Engineer: The target is a DUF2171 domain-containing protein from an Actinomycetes bacterium.

Target sequence: MLIEHGWVAVGRDGAELGKVAEVVGDSGSDIFNGLSISHGLLRSKRYVPAELVGTITEGRIELDLDADSFAALDDYDESPQA

Starting antibody Fv, numbered sequentially along each chain (H: heavy, L: light, target residues unprefixed): VH: EVQLVESGGGLVQPKGSLKLSCAASGFTFSDHKMNWVRQAPGKGLEWVARIESKSSGYATYYADSVKDRFTISRDDSQSMLYLQMNNLKTEDTAMYYCVRPGTGSDDDGNIQHRYYWGQGTLVTVSA VL: DIQMTQSTSSLSASLGDRVTISCRASQDVIKLLNWYQQKPDGTVKVLIYYASNLYSGVPSRFSGSGSGTDYSLTISNLEQEDIATYFCQQKARLPLTFGGGTKLEIK

Modelled complex:
């Protein structure tokens, strides 16, 4: 089962946190690094490391963090940086 | 290169006001949340405030110690971050740092955590 | 709020030594923890992100470990340039909070 764009991400308490925007891996490997999760009306993205990804079922991913911890995560920058 | 340059520090009396600036360059400023972090002389680091990116609606958050006295703001067209400090107290004496947290990809597609810190601007609140 | 405690405020060690700096959180921070180095001139660099990942360009003699509430930074083969103050920071909840710092000196 492969994680796909648009799957629902839920927190430890079952609250919807957002939706999968991108599955992030290391260059040239199959290694799963993390997820970018889009949230809010403006569809901003936050980075969730793979270690915080819990149960995966079709269309749904449980994250091992609550809504407060999700709000504190770093933004995921889609543009390359110098 | 990414650069963050703080300015506007100085000597001010208690209950006074001061506005700090941080000039940003080398990245798309509007894409990034920004923080102020301070360090009192001889003390540790304290997070002061955050303002979210444009895509996150510019939401603001404050440490309890500065809430209702400090206002974080930004001007994306000028790539400037601000901290308006009102009703200053002696415990606000500190070096104030502009900080850009962030996670993104390098040229090879690998995830990088790129935290940039300015050099700081000193605020002294003294009677 | 999550309080971060670095129980050792200063350490003195010899060149070539292995030192470990501890950081304890008042509640689980789920490895969302950074380590910073602040040089005597005040400049701050990130060393470790997500508790154990080495930031790009940081020498491999630095390593981080821990989970839950207990975290540590280890410096092996201590060098003169490692004279600095080391801070942990939790990123699991606002307000973001730092440990009090551990000043490292070479005797």
């Amino acid at each position: 089962m492969l994680i796909e764009h648009g799957w629902v991400a839920v927190g430890r308490d079952g609250a919807e946190l957002g939706k999968v925007a991108e599955v992030v891996g290391d260059s040239g490997s199959d290694i799963f690094n993390g997820l970018s999760i889009s949230h809010g009306l403006l569809r901003s993205k936050r980075y969730v490391p793979a270690e915080l990804v819990g149960t995966i079922t079709e269309g749904r991913i449980e994250l091992d963090l609550d809504a407060d911890s999700f709000a504190a995560l770093d933004d995921y920058d889609e543009s390359p940086q110098a | 290169e990414v650069q963050l340059v703080e300015s506007g520090g100085g000597l001010v009396q208690p209950k006074g006001s001061l506005k700090l600036s941080c000039a940003a360059s080398g990245f798309t400023f509007s894409d990034h949340k920004m923080n102020w972090v301070r360090q009192a002389p001889g003390k540790g680091l304290e997070w002061v405030a955050r303002i979210e990116s444009k895509s996150s609606g510019y939401a603001t958050y404050y440490a309890d110690s500065v809430k209702d006295r400090f206002t974080i703001s930004r001007d994306d067209s000028q790539s400037m971050l601000y901290l308006q400090m009102n009703n200053l107290k002696t415990e606000d004496t500190a070096m104030y740092y502009c900080v850009r947290p962030g996670t993104g990809s390098d040229d090879d597609g690998n995830i990088q955590h790129r935290y940039y810190w300015g050099q700081g601007t000193l605020v002294t609140v003294s009677a | 709020d999550i309080q971060m405690t670095q129980s050792t405020s200063s350490l003195s060690a010899s060149l070539g030594d292995r030192v470990t700096i501890s950081c304890r959180a008042s509640q689980d921070v789920i490895k969302l923890l950074n380590w910073y180095q602040q040089k005597p001139d005040g400049t701050v660099k990130v060393l470790i992100y997500y508790a154990s990942n080495l930031y790009s360009g940081v020498p491999s003699r630095f390593s981080g470990s821990g989970s839950g509430t207990d975290y540590s930074l280890t410096i092996s083969n201590l060098e003169q340039e490692d004279i600095a103050t080391y801070f942990c920071q939790q990123k699991a909840r606002l307000p973001l909070t730092f440990g009090g710092g551990t000043k490292l000196e070479i005797k």

Analyst: All structures and binding effects here are a prediction model's presumably reasonable guesses, not measurements.

Engineer: What does H:Gly102→Phe do in CDR-H3?

Analyst: It scores level with the parent, which stays. Glycine only grazes Asp74 and Asp75, while phenylalanine rests against Asp77 and Gln81. However, H:His32 loses Asp77 and H:Lys33 loses its Asp75 salt bridge, perhaps cancelling the gain.

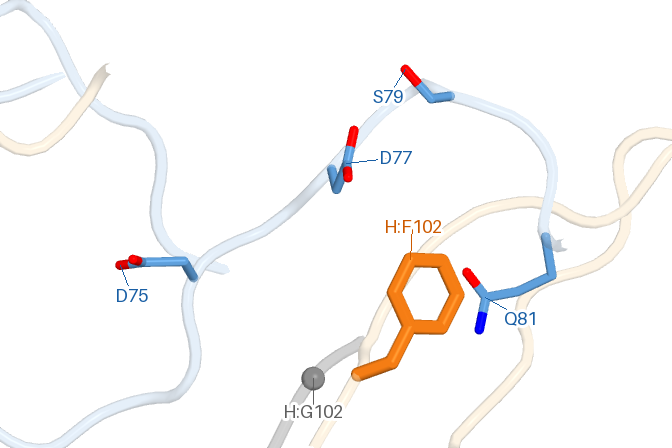
H:Gly102→Phe near Asp77 and Gln81, with the old side chain gray, the new orange and target residues blue. Only one of the repeated predictions is pictured each time, with dashes for its possible hydrogen bonds; the text counts only contacts that most of the models share.

Engineer: And H:Ser55→Gly in CDR-H2 with H:Thr103→Val in CDR-H3?

Analyst: The modelled interaction gets stronger, making this the parent. H:Gly55 replaces packing against Ser44 with a backbone hydrogen bond. Valine trades threonine's hydrogen bond to Asp74 for packing, keeping the Tyr47 contact and backbone bonds to Asp75 and Asp77. The hydroxyl seems dispensable, though either substitution could explain the gain.

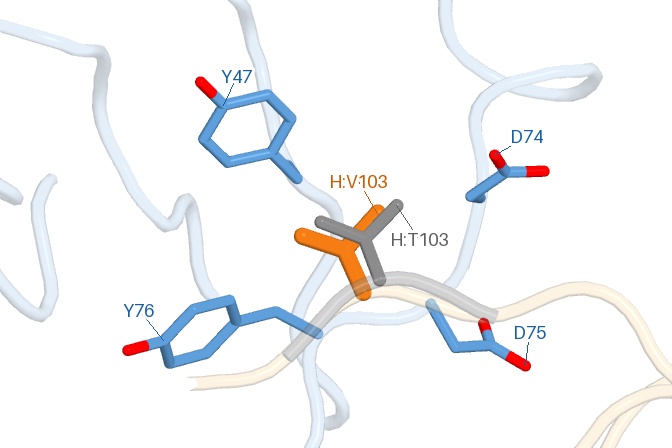
H:Thr103→Val beside Tyr47, Asp74 and Asp75.

Engineer: What about H:Lys33→Arg in CDR-H1 with H:Glu52→Ala in CDR-H2?

Analyst: That scores below the parent. Arginine retains the Asp75 salt bridge and adds a bond to Ala71's backbone, while alanine removes a like charge near Asp75. Those changes look favorable and don't explain the drop, though H:Asn110 does lose its bond to Ser27.

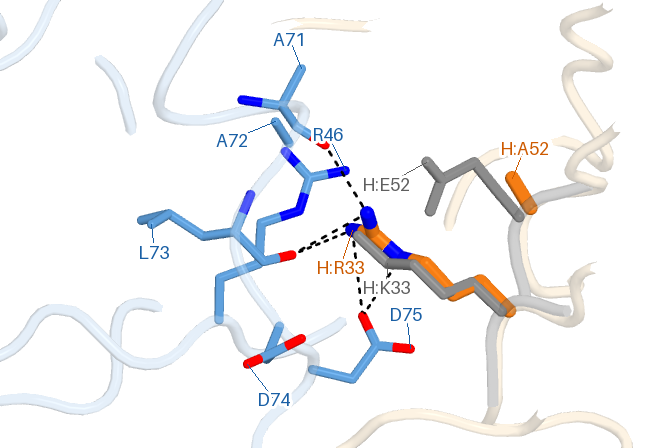
H:Lys33→Arg and H:Glu52→Ala near Arg46, Ala71 and Asp75.

Engineer: H:Gly109→Tyr with H:Ile111→Pro, both in CDR-H3?

Analyst: The modelled interaction gets far weaker, with no reliable placement. In the parent, glycine skims Gly25 and isoleucine lies against Val24 and Asn33. Proline may disrupt that packing and the loop's shape, but the effects aren't separated.

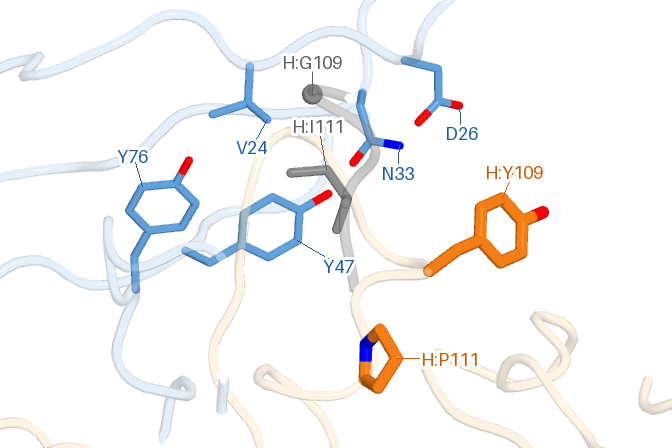
H:Gly109→Tyr and H:Ile111→Pro overlaid on the parent's pose near Val24 and Asn33.

Engineer: Suppose we combine H:Ser56→Ala, H:Gly104→Glu, H:Tyr116→Asp and L:Leu32→Asp.

Analyst: The mutant scores far below the parent, and its pose is uncertain. The original serine bonds to Ser44, glycine lies near Asp77, tyrosine brushes Ala82, and the CDR-L1 leucine meets Leu52 and Leu73. Added carboxylates plausibly suit neither an acidic target nor its hydrophobic patch.

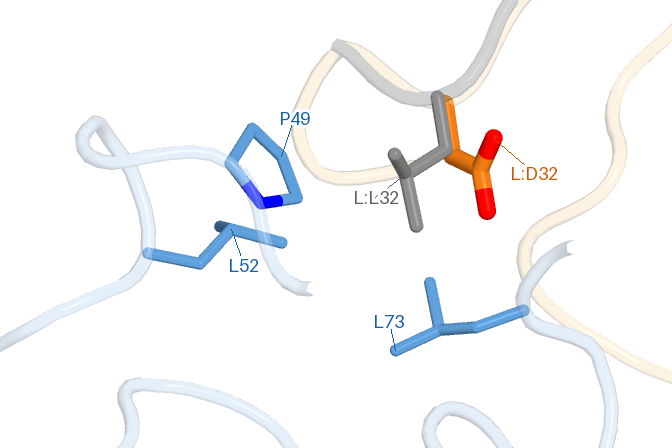
L:Leu32→Asp overlaid on the parent's pose beside Pro49, Leu52 and Leu73.

Engineer: How does H:Arg114→Tyr fare with L:Lys91→His in CDR-L3?

Analyst: The modelled interaction weakens. Arginine hardly reaches Pro80, whereas tyrosine packs against Gln81. But histidine gives up lysine's salt bridge to Asp74, and H:Lys33 loses its own to Asp75. The lost charge pairing may outweigh the packing.

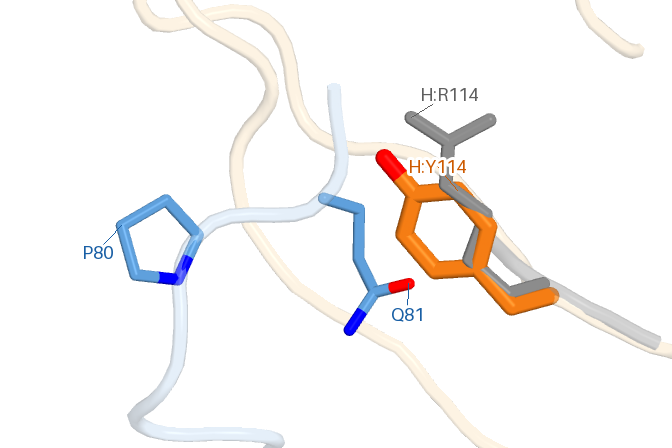
H:Arg114→Tyr beside Pro80 and Gln81.

Engineer: And H:Gly109→Ser with L:Ile30→Tyr in CDR-L1?

Analyst: It scores below the parent. Serine loses glycine's faint Gly25 contact, while tyrosine keeps the Leu52 packing and bonds to Asp64. The pose shifts and H:His32 leaves Asp77, so the cost may lie in that rearrangement.

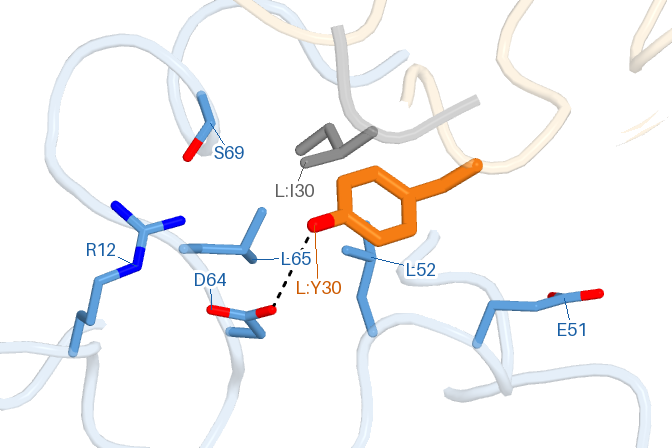
L:Ile30→Tyr near Leu52, Asp64 and Leu65.

Engineer: What happens with H:Gly104→Tyr, H:Asp106→Arg, H:Arg114→Ser and L:Leu96→Phe?

Analyst: This scores above the parent and replaces it. The old residues had little or no target contact. Now tyrosine packs against Tyr47, Asp74 and Tyr76 and pairs its backbone with Asp75 and Asp77. Arginine bonds to Gly25's backbone, phenylalanine meets Ala72, and serine makes no lasting contact. Filling unused surface probably helps, though no single substitution can take the credit.

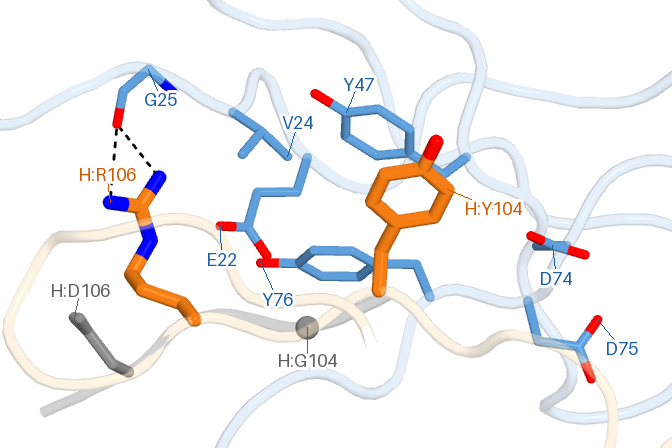
H:Gly104→Tyr and H:Asp106→Arg near Gly25, Tyr47 and Tyr76.

Engineer: L:Tyr50→Lys in CDR-L2?

Analyst: The modelled interaction gets weaker. Lysine still touches Pro49 but loses tyrosine's hydrogen bond to Glu51, and the salt bridge from L:Lys31 to Glu51 disappears too. A positive charge near an acid apparently needs suitable geometry to help.

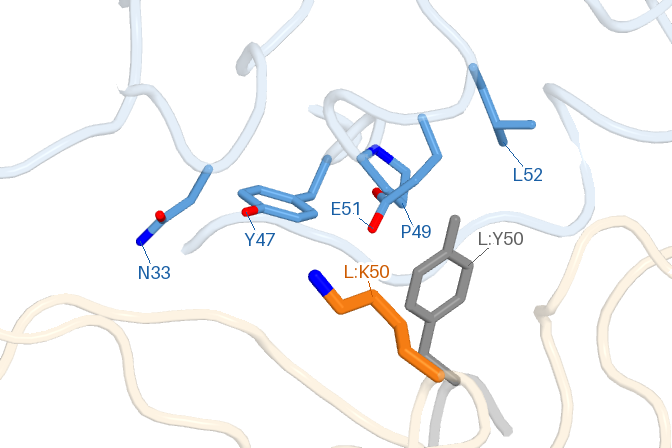
L:Tyr50→Lys beside Pro49 and Glu51.

Engineer: What about H:Lys33→Phe with H:Gly102→Leu?

Analyst: That scores far below the parent, without a dependable pose. Phenylalanine cannot reproduce lysine's salt bridge to Asp75 or its bond to Leu73's backbone, and leucine adds bulk where glycine skirted Asp74 and Asp75. Together they may crowd this polar patch.

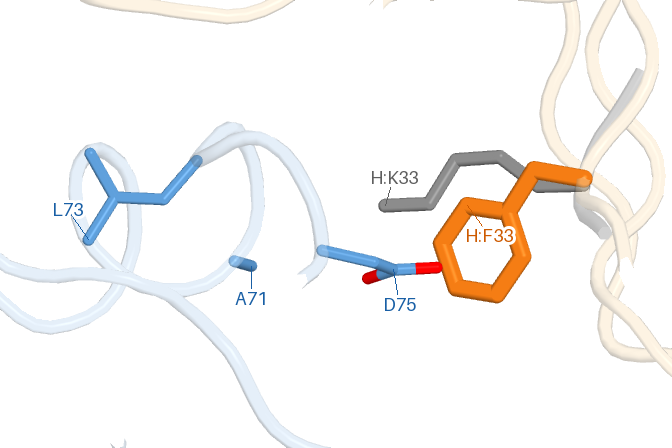
H:Lys33→Phe overlaid on the parent's pose near Leu73 and Asp75.

Engineer: And H:Arg106→Tyr with L:Arg93→His?

Analyst: The modelled interaction is weaker. Tyrosine exchanges the Gly25 hydrogen bond for packing against Val24, Gly25 and Tyr76. In CDR-L3, the mostly neutral histidine loses arginine's salt bridges to Asp66 and Asp68, a plausible cost that this pair doesn't isolate.

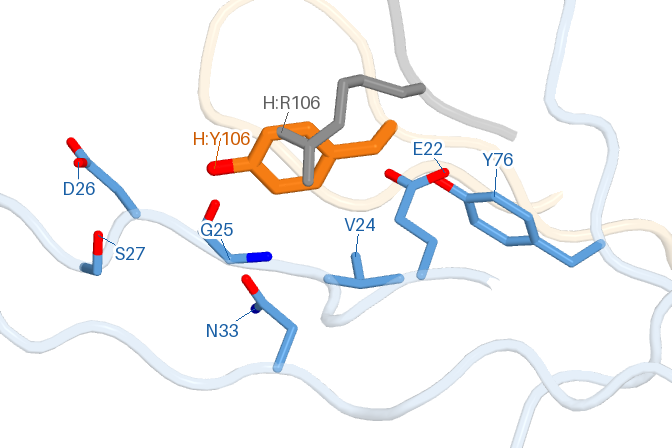
H:Arg106→Tyr near Val24, Gly25 and Tyr76.

Engineer: How about H:Arg50→Asp, H:Ser56→Asn, L:Ile30→Tyr and L:Phe96→Ser together?

Analyst: They score below the parent. Asparagine keeps the Ser44 bond and adds His39, while tyrosine keeps Leu52 and adds Asp64. However, aspartate loses arginine's bond to Ala71, serine largely gives up Ala72, and H:Lys33 loses its Asp75 bridge. The losses seem to dominate.

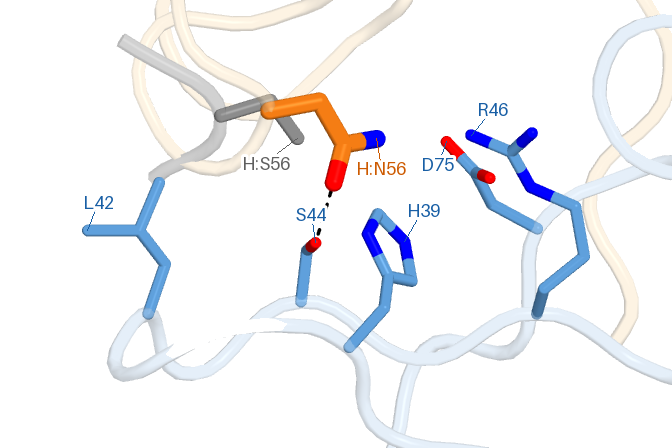
H:Ser56→Asn beside His39 and Ser44.

Engineer: What does H:Tyr104→Val do?

Analyst: The modelled interaction gets stronger, and this becomes the parent. Valine gives up packing against Asp74 but keeps Tyr47, Tyr76 and the backbone pairing. H:His113 now meets Tyr47, H:Tyr115 bonds to Asp74 and L:Leu32 reaches Leu52, although bonds to the Ala71 and Leu73 backbones go. A compact, branched side chain may favor the extended backbone while leaving its neighbors room.

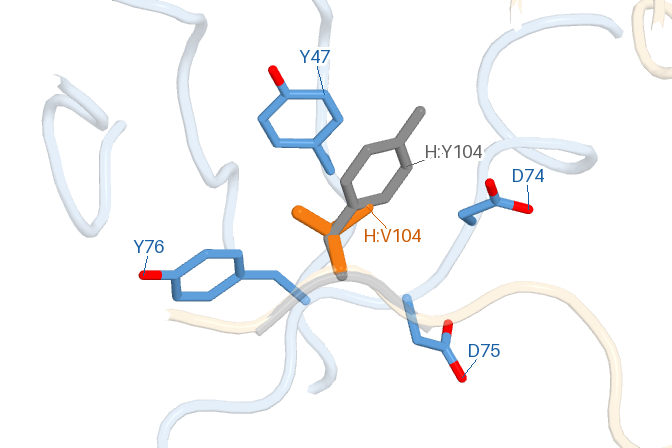
H:Tyr104→Val beside Tyr47, Asp74 and Tyr76.

Engineer: H:Asp108→Tyr in CDR-H3?

Analyst: It scores about the same, so the parent stays. Aspartate only brushes Gln81 and tyrosine finds no stable partner, suggesting this side chain matters little.

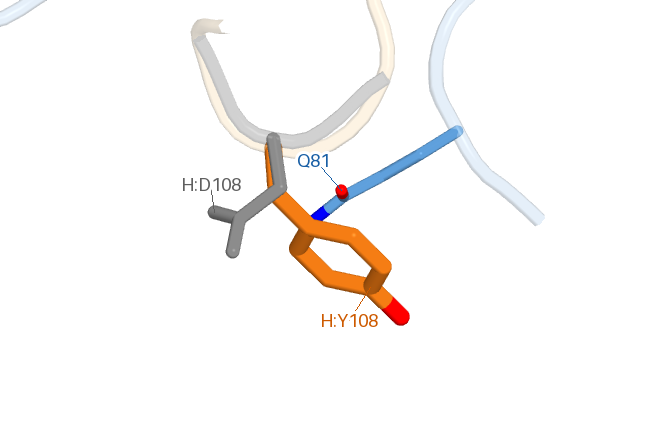
H:Asp108→Tyr with Gln81.

Engineer: And H:Asp108→Tyr combined with L:Ala92→Leu?

Analyst: This mutant scores below the parent. Tyrosine again finds no partner. Leucine keeps alanine's backbone bond to Ser69 and adds packing there, but L:Leu32 loses Leu73 and L:Leu94 loses Ala72. Since the tyrosine alone is neutral, leucine is the likely cause, perhaps by displacing its neighbors.

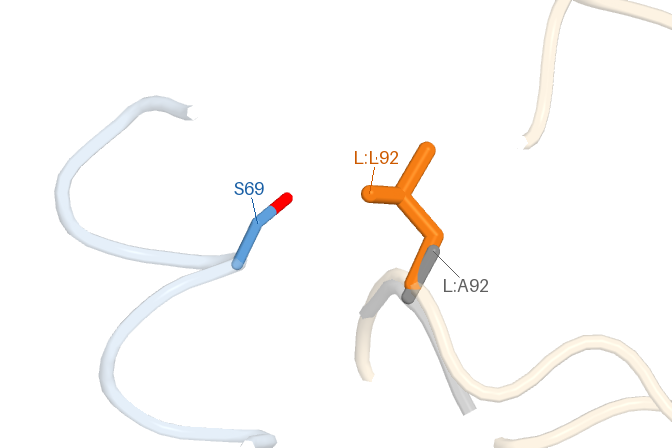
L:Ala92→Leu beside Ser69.

Engineer: What about H:Gly55→Ile?

Analyst: The modelled interaction is essentially unchanged, and glycine stays. Isoleucine rests against Leu42, which glycine scarcely reaches, and H:Asp31 gains a bond to Ser79, without evident benefit.

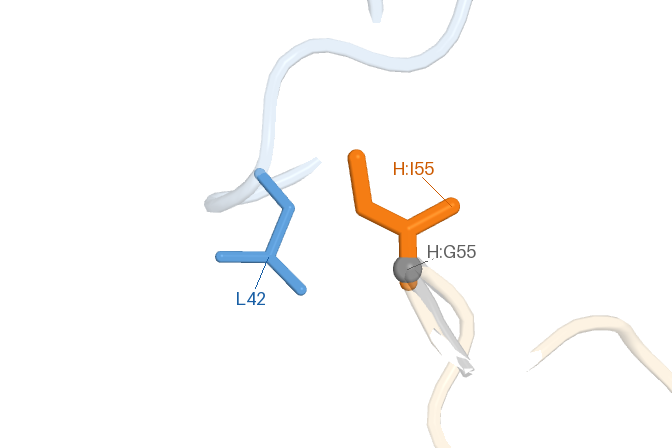
H:Gly55→Ile beside Leu42.

Engineer: And H:Gly109→Tyr with H:Asn110→Gly?

Analyst: It scores on a par with the parent and isn't kept. The backbone bond from H:Gly109 to Ser27 and asparagine's faint Asp26 contact both vanish. Tyrosine being tolerated here points toward H:Ile111→Pro in the earlier large drop, though the parents differ.

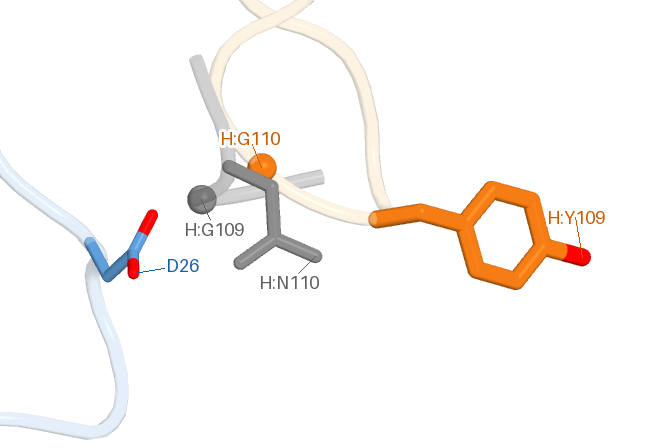
H:Gly109→Tyr and H:Asn110→Gly near Asp26, with the parent overlaid on the new pose.

Engineer: Which design is best overall?

Analyst: The one carrying H:Ser55→Gly, H:Thr103→Val, H:Gly104→Val, H:Asp106→Arg, H:Arg114→Ser and L:Leu96→Phe. It scores far above the start, with a confidently predicted interface.

Its sequence: VH: EVQLVESGGGLVQPKGSLKLSCAASGFTFSDHKMNWVRQAPGKGLEWVARIESKGSGYATYYADSVKDRFTISRDDSQSMLYLQMNNLKTEDTAMYYCVRPGVVSRDDGNIQHSYYWGQGTLVTVSA VL: DIQMTQSTSSLSASLGDRVTISCRASQDVIKLLNWYQQKPDGTVKVLIYYASNLYSGVPSRFSGSGSGTDYSLTISNLEQEDIATYFCQQKARLPFTFGGGTKLEIK

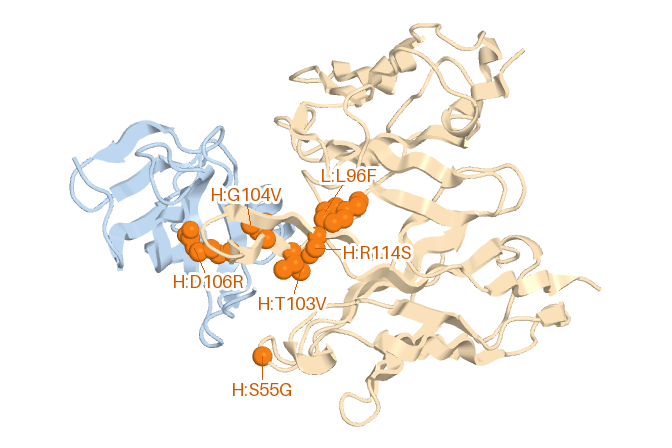
The final complex, with the target pale blue, the binder pale orange and substituted side chains as orange spheres.

Engineer: So what does this target want from a binder?

Analyst: The predictions favor a CDR-H3 backbone paired with Asp75 and Asp77, with compact H:Val104 against Tyr47 and Tyr76. Positive side chains meet the surrounding acids: H:Lys33 at Asp75, H:Arg106 at Glu22, L:Lys91 at Asp74, and L:Arg93 at Asp66 and Asp68. Hydrophobic or aromatic ones supply the packing: H:Ile111 at Val24, L:Ile30 and L:Leu32 at Leu52, L:Tyr50 at Pro49, and L:Phe96 at Ala72.

They disfavor lysine at L:50 and probably bulk at L:92. With less certainty, because the substitutions come in combinations, they also argue against removing those positive charges, putting proline at H:111, or placing an acid against the Leu52 and Leu73 patch.